# Redesigning a minibinder against a sigma-70 factor

The target is an RNA polymerase sigma factor of the sigma-70 family, from the Terrabacteria group.

Target sequence: MTHPTHHDLIVGLRARDPHVIEWLYTTYARRLYASILRRLGDPDLAFDLHHEVFARLIERAPTFEDRGVPVGAWLFRVARDLVVDVLRHPQRTVSLTGTTVTDTSSDLDSLFIAESERQTLYVALQRLPDQYRQVLLLHDQYQLALPDIAHQLGRSQEATKTLLYRAVLALRKQMQVLSTDSSTLTPPMA

Starting binder: MMSFDEIEYEMEKLKEKFFEENDLDDSDEGADEFIKYLYQKYEETGNENYYEIMEAYIEFFLI

The two are predicted to dock like this:
Amino acid sequence: MTHPTHHDLIVGLRARDPHVIEWLYTTYARRLYASILRRLGDPDLAFDLHHEVFARLIERAPTFEDRGVPVGAWLFRVARDLVVDVLRHPQRTVSLTGTTVTDTSSDLDSLFIAESERQTLYVALQRLPDQYRQVLLLHDQYQLALPDIAHQLGRSQEATKTLLYRAVLALRKQMQVLSTDSSTLTPPMA
Amino acid sequence: MMSFDEIEYEMEKLKEKFFEENDLDDSDEGADEFIKYLYQKYEETGNENYYEIMEAYIEFFLI
Repeated sequence: MTHPTHHDLIVGLRARDPHVIEWLYTTYARRLYASILRRLGDPDLAFDLHHEVFARLIERAPTFEDRGVPVGAWLFRVARDLVVDVLRHPQRTVSLTGTTVTDTSSDLDSLFIAESERQTLYVALQRLPDQYRQVLLLHDQYQLALPDIAHQLGRSQEATKTLLYRAVLALRKQMQVLSTDSSTLTPPMA
Repeated sequence: MMSFDEIEYEMEKLKEKFFEENDLDDSDEGADEFIKYLYQKYEETGNENYYEIMEAYIEFFLI
């Protein structure tokens, strides 16, 4: 398992190295989008906000402070702060969708999350155990918050958080199994 | 094959011990200290379990 070192990522980020920026985006973008979508329930807003996380990363990059934690920790904290702000001011989320001049950047992100990935996601979901698929459906499709999911499933909030964690990991594993290109262990989709 | 139960069990065990030993909680400061601890353990041992536990904590406990 080869991960870029923390030091290499910080150096590359501060230099705005396109390969480091791409690696960070490829590593975190789908997870950020899914996490924001689970909290807010608005796919277009979730696309805008996960873009905003990366826009803030790029803006901060030359002076990015190395506090000894991975860049991912910073990304998820920015996402948390954006989500909290939206949840405090729900009417502002409606007005934000109308103010974006860069609709083409939303289109580019849609193109980056390719239609083939959506089909792979559907197949991966069908391969999951029923309870994993159920908790993902309740969280991602019906957009219930963890307390509401816990209530619906008759579980504690902590047990529900654990179940969702396991479901996301199982989904990620199936997504890797179904990937077509860089691994001899990935079955073909055809 | 490593079970998802093992990853979570190890994360909760390490988190509980680390926070108790360092008189920390789930504040942003406590979370940063735990993340740094896990990354340092990964670097020192080469054990991917520490990296996987760290990434799970970041994804599910910071947002």

All structures and changes in binding described here are computed predictions, and none has been checked by experiment.

## Round 1: I63V

The starting binder is our first reference, the design against which a variant is compared. Its last residue, I63, lies against target S35, F76, A79 and R80, and its backbone hydrogen-bonds to target R39.

Shortening it to valine is predicted to be harmless but brings no gain, so the reference stays. The binder shifts, and V63 only grazes target R39 and R80. The isoleucine's packing therefore seems dispensable.

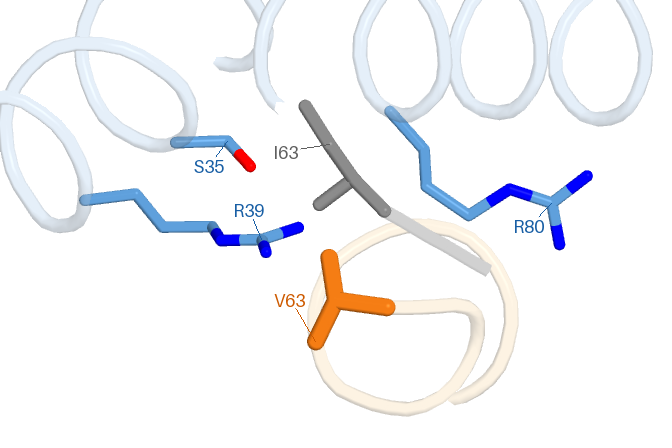
I63V near target S35, R39 and R80, with the old side chain gray, the new one orange and target residues blue. Each close-up shows one of several predicted models, with close polar atoms joined by dashes; the discussion ignores those that don't recur across predictions.

## Round 2: E48V/E55F/A56K

All three replacements fall in binder helix 3. E48 touches target M1 and hydrogen-bonds to H3, E55 hydrogen-bonds to target Y28 and forms a salt bridge with R31, and A56 brushes target Y165.

Predicted affinity hardly moves, and the reference is unchanged. In a shifted pose, V48 meets target L138 and F55 meets target Y142, while K56 has no lasting partner. New hydrophobic contacts may offset the lost polar ones.

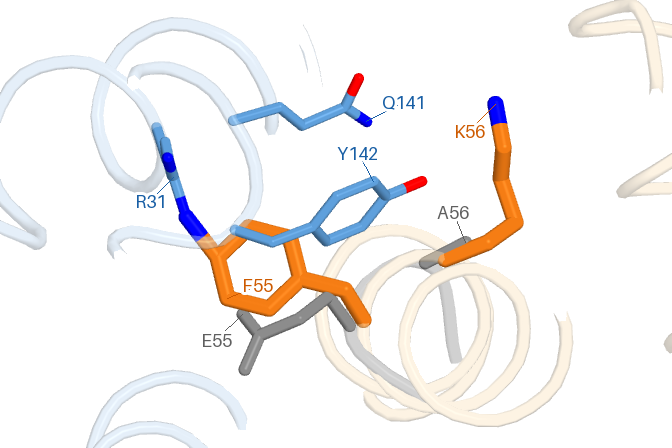
E55F and A56K with target R31, Q141 and Y142.

## Round 3: E55M/L62Y

Binder E55, the partner of target Y28 and R31, becomes methionine. Farther along helix 3, L62, which rests on target A73 and R77, becomes tyrosine.

Predicted affinity decreases, and the pair is dropped. M55 lies against target Y28, R31 and F76, and Y62 against target F76 and R77. The binder also shifts, costing its D28 a backbone hydrogen bond to target R77 and a salt bridge with R80. These losses may outweigh the new packing.

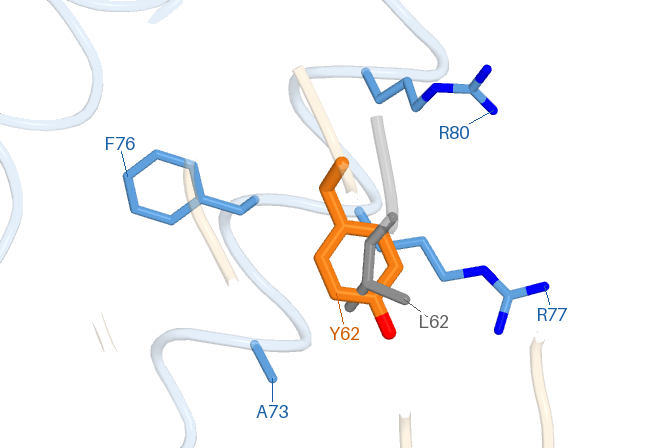
L62Y beside target A73, F76, R77 and R80.

## Round 4: E59R

This replacement reverses a charge in helix 3. Binder E59 touches target R31 and F76 and forms salt bridges with R31 and R172.

The modelled interaction gets much weaker, so E59 stays. The binder adopts a different pose, with R59 touching target Q143 and lying close to the positive R31. Exchanging attraction for repulsion is the likely cause.

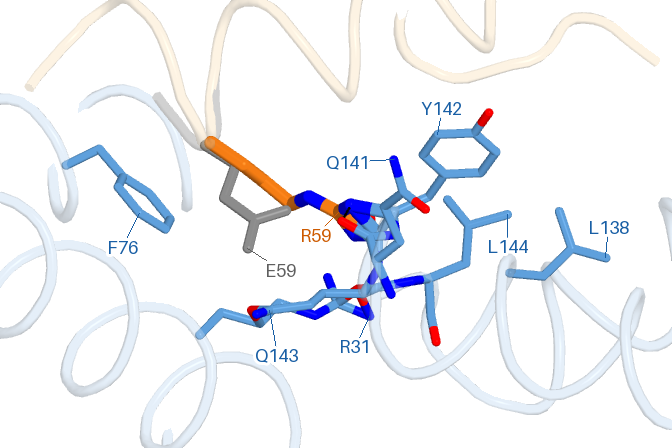
E59R with target residues including R31, F76 and Q143.

## Round 5: I7V/E59W

Binder I7, in helix 1, has no regular target contact. It becomes valine, while E59, paired with target R31 and R172, becomes tryptophan.

Predicted affinity falls sharply, and neither replacement is kept. The variant cannot be placed reliably on the target. Given round 4, losing the acid at 59 is the likelier cause, although I7V is not tested alone.

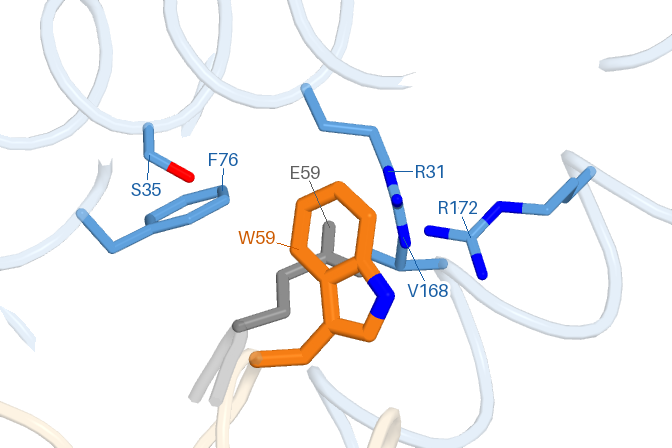
E59W laid onto the reference pose, near target R31, F76 and R172.

## Round 6: I58E/E59D/F61L

In binder helix 3, I58 sits on target P70, G72, A73 and F76, E59 pairs with target R31 and R172, and F61 touches target K161.

The combination is predicted to be very harmful and is discarded. No trustworthy pose emerges. Placing a charge on a nonpolar patch and shortening the acid at 59 could both be costly, but the three effects cannot be separated.

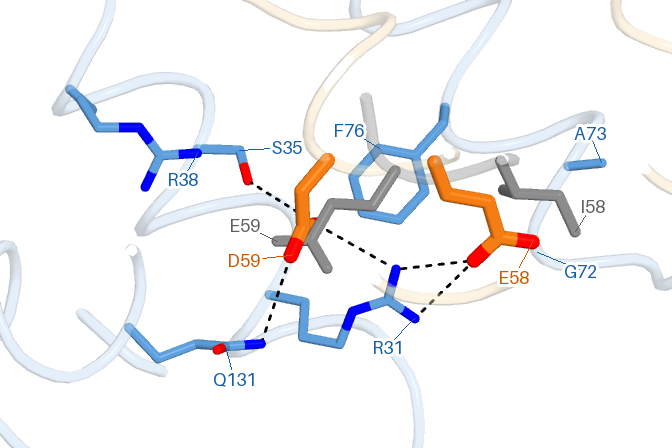
E59D and I58E with target R31, R38, G72, A73 and F76.

## Round 7: I63Q

The binder's terminal I63, which lies against target S35, F76, A79 and R80, now becomes a polar glutamine.

Predicted affinity increases, and this variant becomes the reference. Q63 only skims target R80. As the pose shifts, binder L62 gains contact with target F76, while some contacts elsewhere disappear. Glutamine may suit an exposed chain end, but the contacts do not clearly explain the gain.

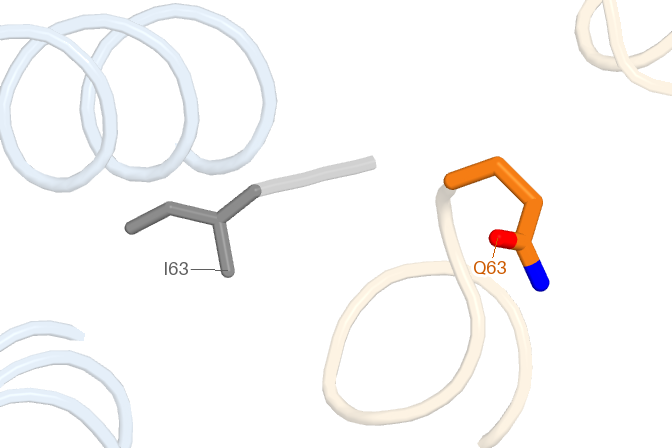
I63Q, with the old binder laid onto the new pose and no target residue near enough to draw.

## Round 8: D28I/E55L

Two binder acids become hydrophobic. D28, in helix 2, forms salt bridges with target R77 and R80, and E55 forms one with target R31.

Predicted affinity decreases steeply, leaving the reference as it is. There is no dependable pose to inspect. Removing two partners of the target's arginines at once plausibly leaves the binder poorly anchored.

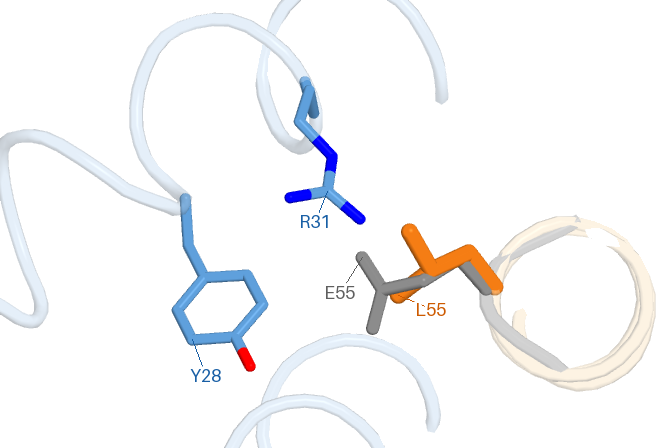
E55L laid onto the reference pose, beside target Y28 and R31.

## Round 9: F60Y/L62Y

Near the end of binder helix 3, F60 touches target R38 and L62 touches target F76. Both become tyrosine.

The modelled interaction gets stronger, and both are carried forward. Y60 has no stable contact, but Y62 spreads across target F76, R77 and R80. In helix 2, I35 regains target P70 and Y39 regains target H6.

An aromatic ring can lie against both phenylalanine and arginine, which may favor Y62. Yet L62Y is also part of the harmful pair in round 3, so context seems to matter.

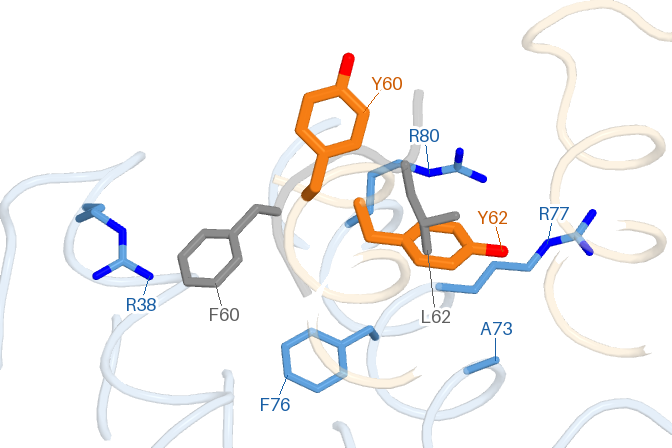
L62Y and F60Y with target R38, F76, R77 and R80.

## Round 10: D28Y/Q63Y

Tyrosines replace binder D28, which pairs with target R77 and R80, and Q63, which lightly contacts target R39.

Predicted affinity falls a long way, and the reference stands. The tyrosine at 28 touches target R77 and hydrogen-bonds to D81, while Y63 lies on target F76, R77 and R80. The pose shifts, and helix 2 loses packing against the target's G68–P70 loop. The new contacts apparently cannot repay that loss and the missing salt bridges.

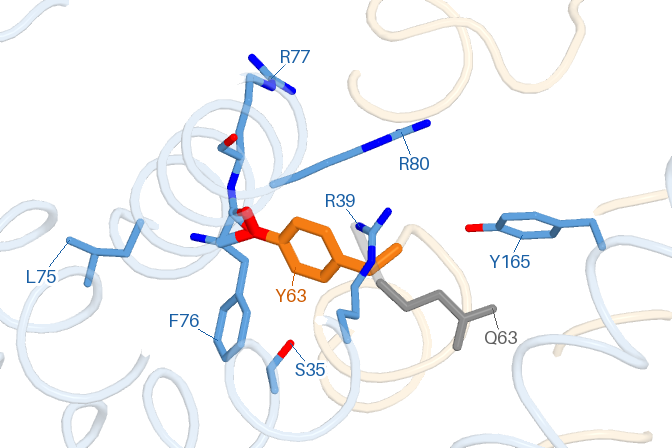
Q63Y among target R39, F76, R77 and R80.

## Round 11: M54L/E55D

Both replacements in helix 3 are chemically conservative. Binder M54 rests on target P70, and E55 packs against and hydrogen-bonds to target Y28 while pairing with R31.

Together they are predicted to be strongly harmful, and neither is kept. L54 still touches P70 and D55 still pairs with R31, but the shorter acid no longer reaches target Y28. That may contribute, as may leucine's branched shape, though the visible change is small for so large an effect.

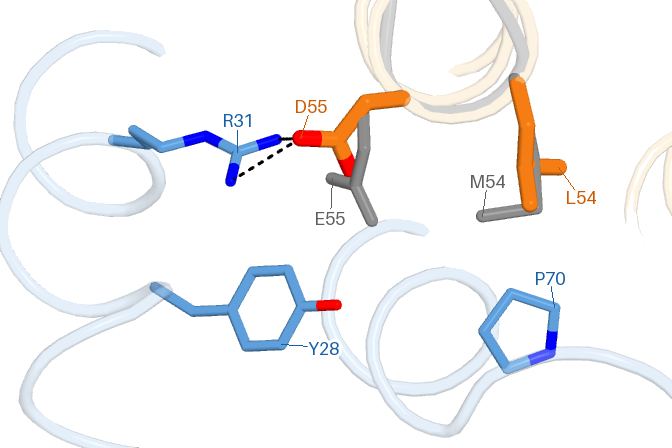
E55D and M54L with target Y28, R31 and P70.

## Round 12: Y9D/E55M/F61H

Binder Y9, in helix 1, has no consistent target partner. E55 engages target Y28 and R31, and F61 just reaches target R80.

Predicted affinity rises, and all three replacements enter the reference. D9 and H61 make as little contact as their predecessors, while M55 packs against target Y28 and R31. Binder Y39 and Y42 gain hydrogen bonds to target H6 and H3, respectively, though Y39 loses its bond to the H6 backbone.

Methionine's length may let packing substitute for the salt bridge, and D9 may complement this arginine-rich surface from a distance. No single replacement can take the credit.

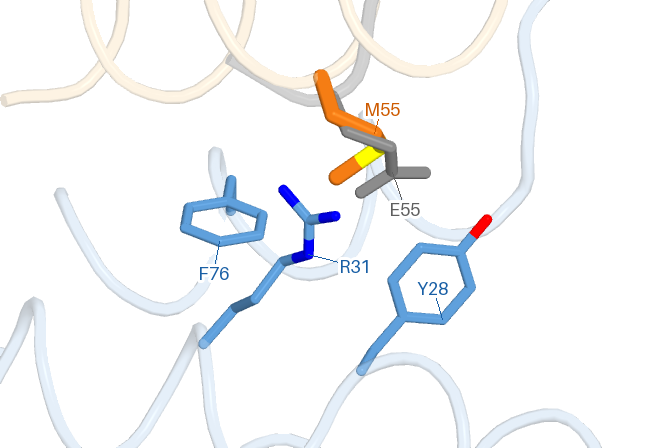
E55M beside target Y28, R31 and F76.

## Round 13: D28F

Binder D28, still paired with target R77 and R80, is now replaced on its own.

The modelled interaction becomes far weaker, so aspartate stays. F28 makes only glancing contact with the two arginines, and a new salt bridge from binder D32 to target R67 does not compensate. This isolated change suggests that negative charge matters at 28, consistent with rounds 8 and 10.

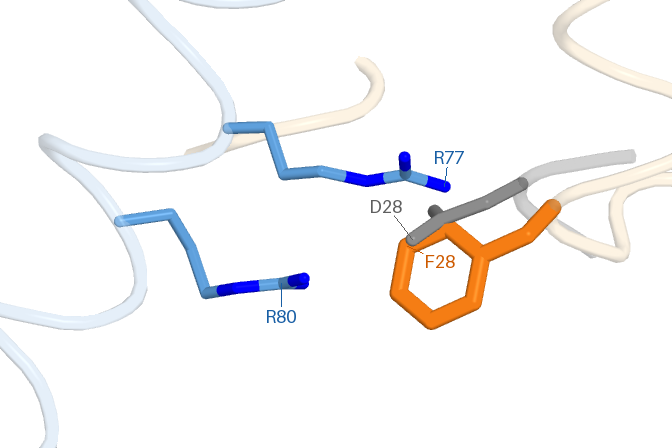
D28F next to target R77 and R80.

## Round 14: M54F/Q63L

Binder M54 lies on target P70, and Q63 brushes target R38 and R39.

Predicted affinity decreases greatly with this pair, which is set aside. F54 touches target Y28 and P70, and L63 settles against target S35, F76, A79, R80 and V83. However, the binder shifts, breaking the D28 salt bridge to target R77 and the Y39 hydrogen bond to target H6. The extra packing may pull the binder away from more valuable interactions.

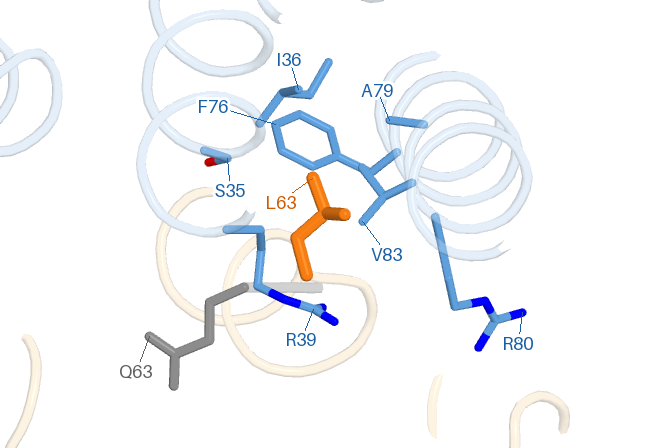
Q63L among target S35, R39, F76, A79, R80 and V83.

## Round 15: D32E/Y51W

In binder helix 2, D32 touches target V69 and pairs with R77. In helix 3, Y51 hydrogen-bonds to target Y28.

The pair is predicted to be helpful and gives a new reference. E32 bridges target R67 and R77, and W51 covers target H3, T27 and Y28, although binder D28 loses its bridge to R77. The longer acid and the broader ring could each contribute.

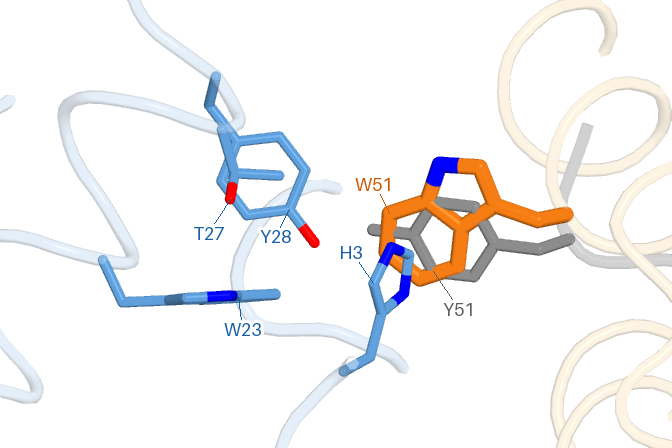
Y51W with target H3, W23, T27 and Y28.

## Round 16: E32W/W51M/Y62D

Binder E32 pairs with target R67 and R77, W51 lies on target H3, T27 and Y28, and Y62 lies on target F76, R77 and R80.

Replacing all three makes predicted affinity fall heavily, and the reference is retained. No reliable pose is found. Losing an acid and two well-placed rings probably removes too much support, though the share of each is unknown.

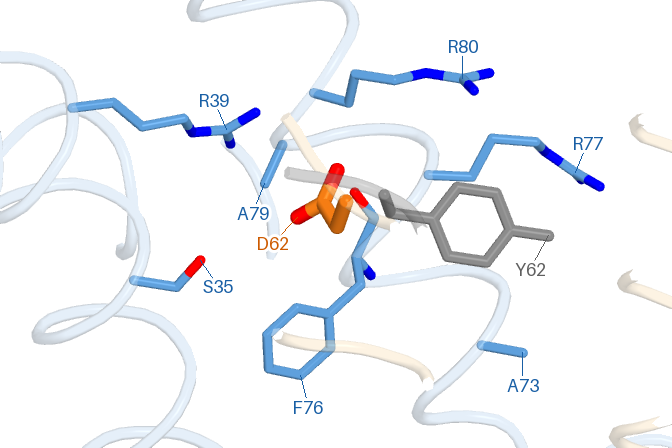
Y62D laid onto the reference pose, near target F76, R77 and R80.

## Round 17: Y42E

Binder Y42, in helix 2, both rests against target H3 and hydrogen-bonds to it.

With glutamate here, the modelled interaction gets weaker, so tyrosine remains. E42 finds no steady partner, binder W51 loses target H3, and binder E43 loses its hydrogen bond to the backbone of target H6. The ring seems to help hold the target's N-terminal segment in place.

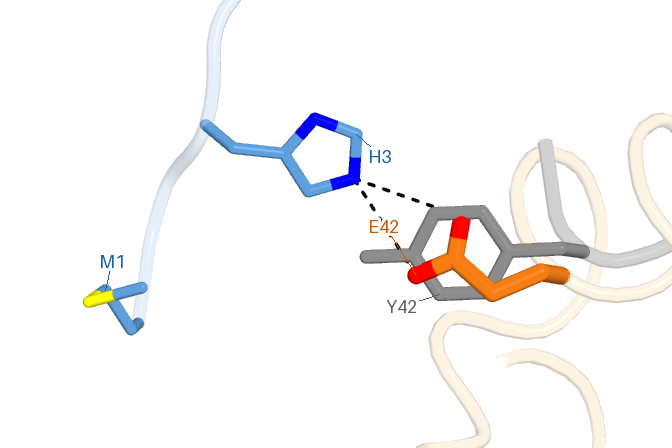
Y42E near target M1 and H3.

## Round 18: I58V

Binder I58, in helix 3, sits on target A73 and F76. Valine is similarly branched but one carbon smaller.

Predicted affinity is essentially unchanged, and the reference keeps isoleucine. V58 loses A73 but still touches F76, which suggests that a slightly smaller hydrophobic residue is sufficient.

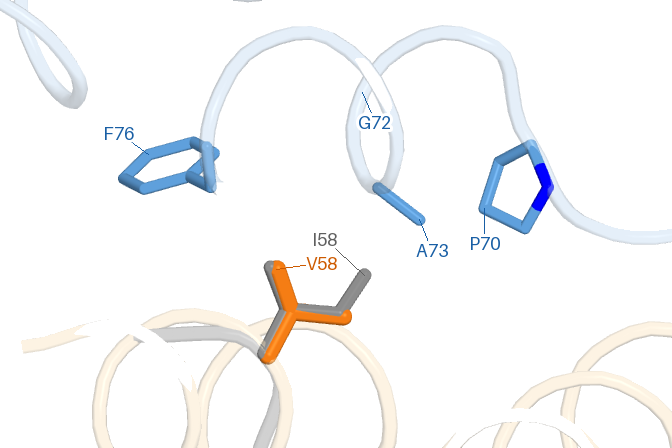
I58V with target P70, G72, A73 and F76.

## What the predictions favor

The best design overall is the reference from round 15, carrying Y9D/D32E/Y51W/E55M/F60Y/F61H/L62Y/I63Q. Its predicted affinity is far higher than that of the starting binder, and its interface is modelled with confidence.

Final binder: MMSFDEIEDEMEKLKEKFFEENDLDDSDEGAEEFIKYLYQKYEETGNENYWEIMMAYIEYHYQ

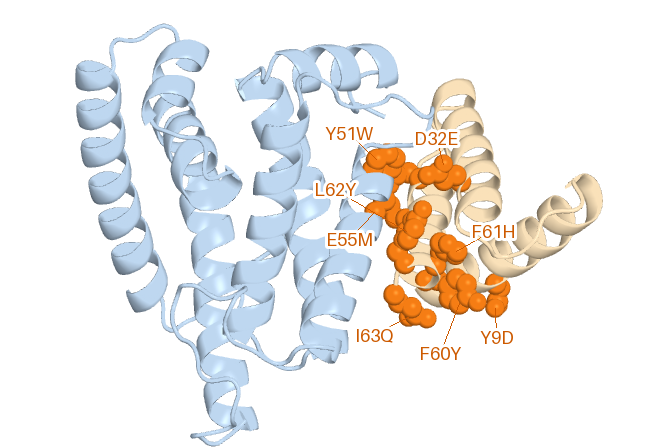
The final complex, with the target pale blue, the binder pale orange and side chains that differ from the start as orange spheres.

First, the predictions favor acids facing the target's arginines. Binder D28 pairs with target R80, E32 with R67 and R77, E52 with R31, and E59 with R31 and R38. The evidence is strongest at 28 and 59, where single replacements are predicted to be very harmful.

Second, they favor a hydrophobic center flanked by aromatic rings. Binder I35 and M54 meet target P70, M55 meets target Y28 and R31, and isoleucine or valine at 58 meets target F76. Around them, binder Y39 and Y42 hydrogen-bond to target H6 and H3, W51 covers target H3, T27 and Y28, and Y62 covers target F76, R77 and R80. W51, M55 and Y62 each arrive with other replacements, so their individual value is inferred. At binder position 63, glutamine is preferred to isoleucine despite making less contact.

The predictions argue against removing the acids at 28 or 59, or trading the ring at 42 for glutamate. Less certainly, because they occur only in combinations, they disfavor acids at 58 or 62, aspartate at 55, leucine or phenylalanine at 54, and leucine or tyrosine at 63. Added packing tends not to raise predicted affinity when it comes at the cost of the salt bridges of helix 2.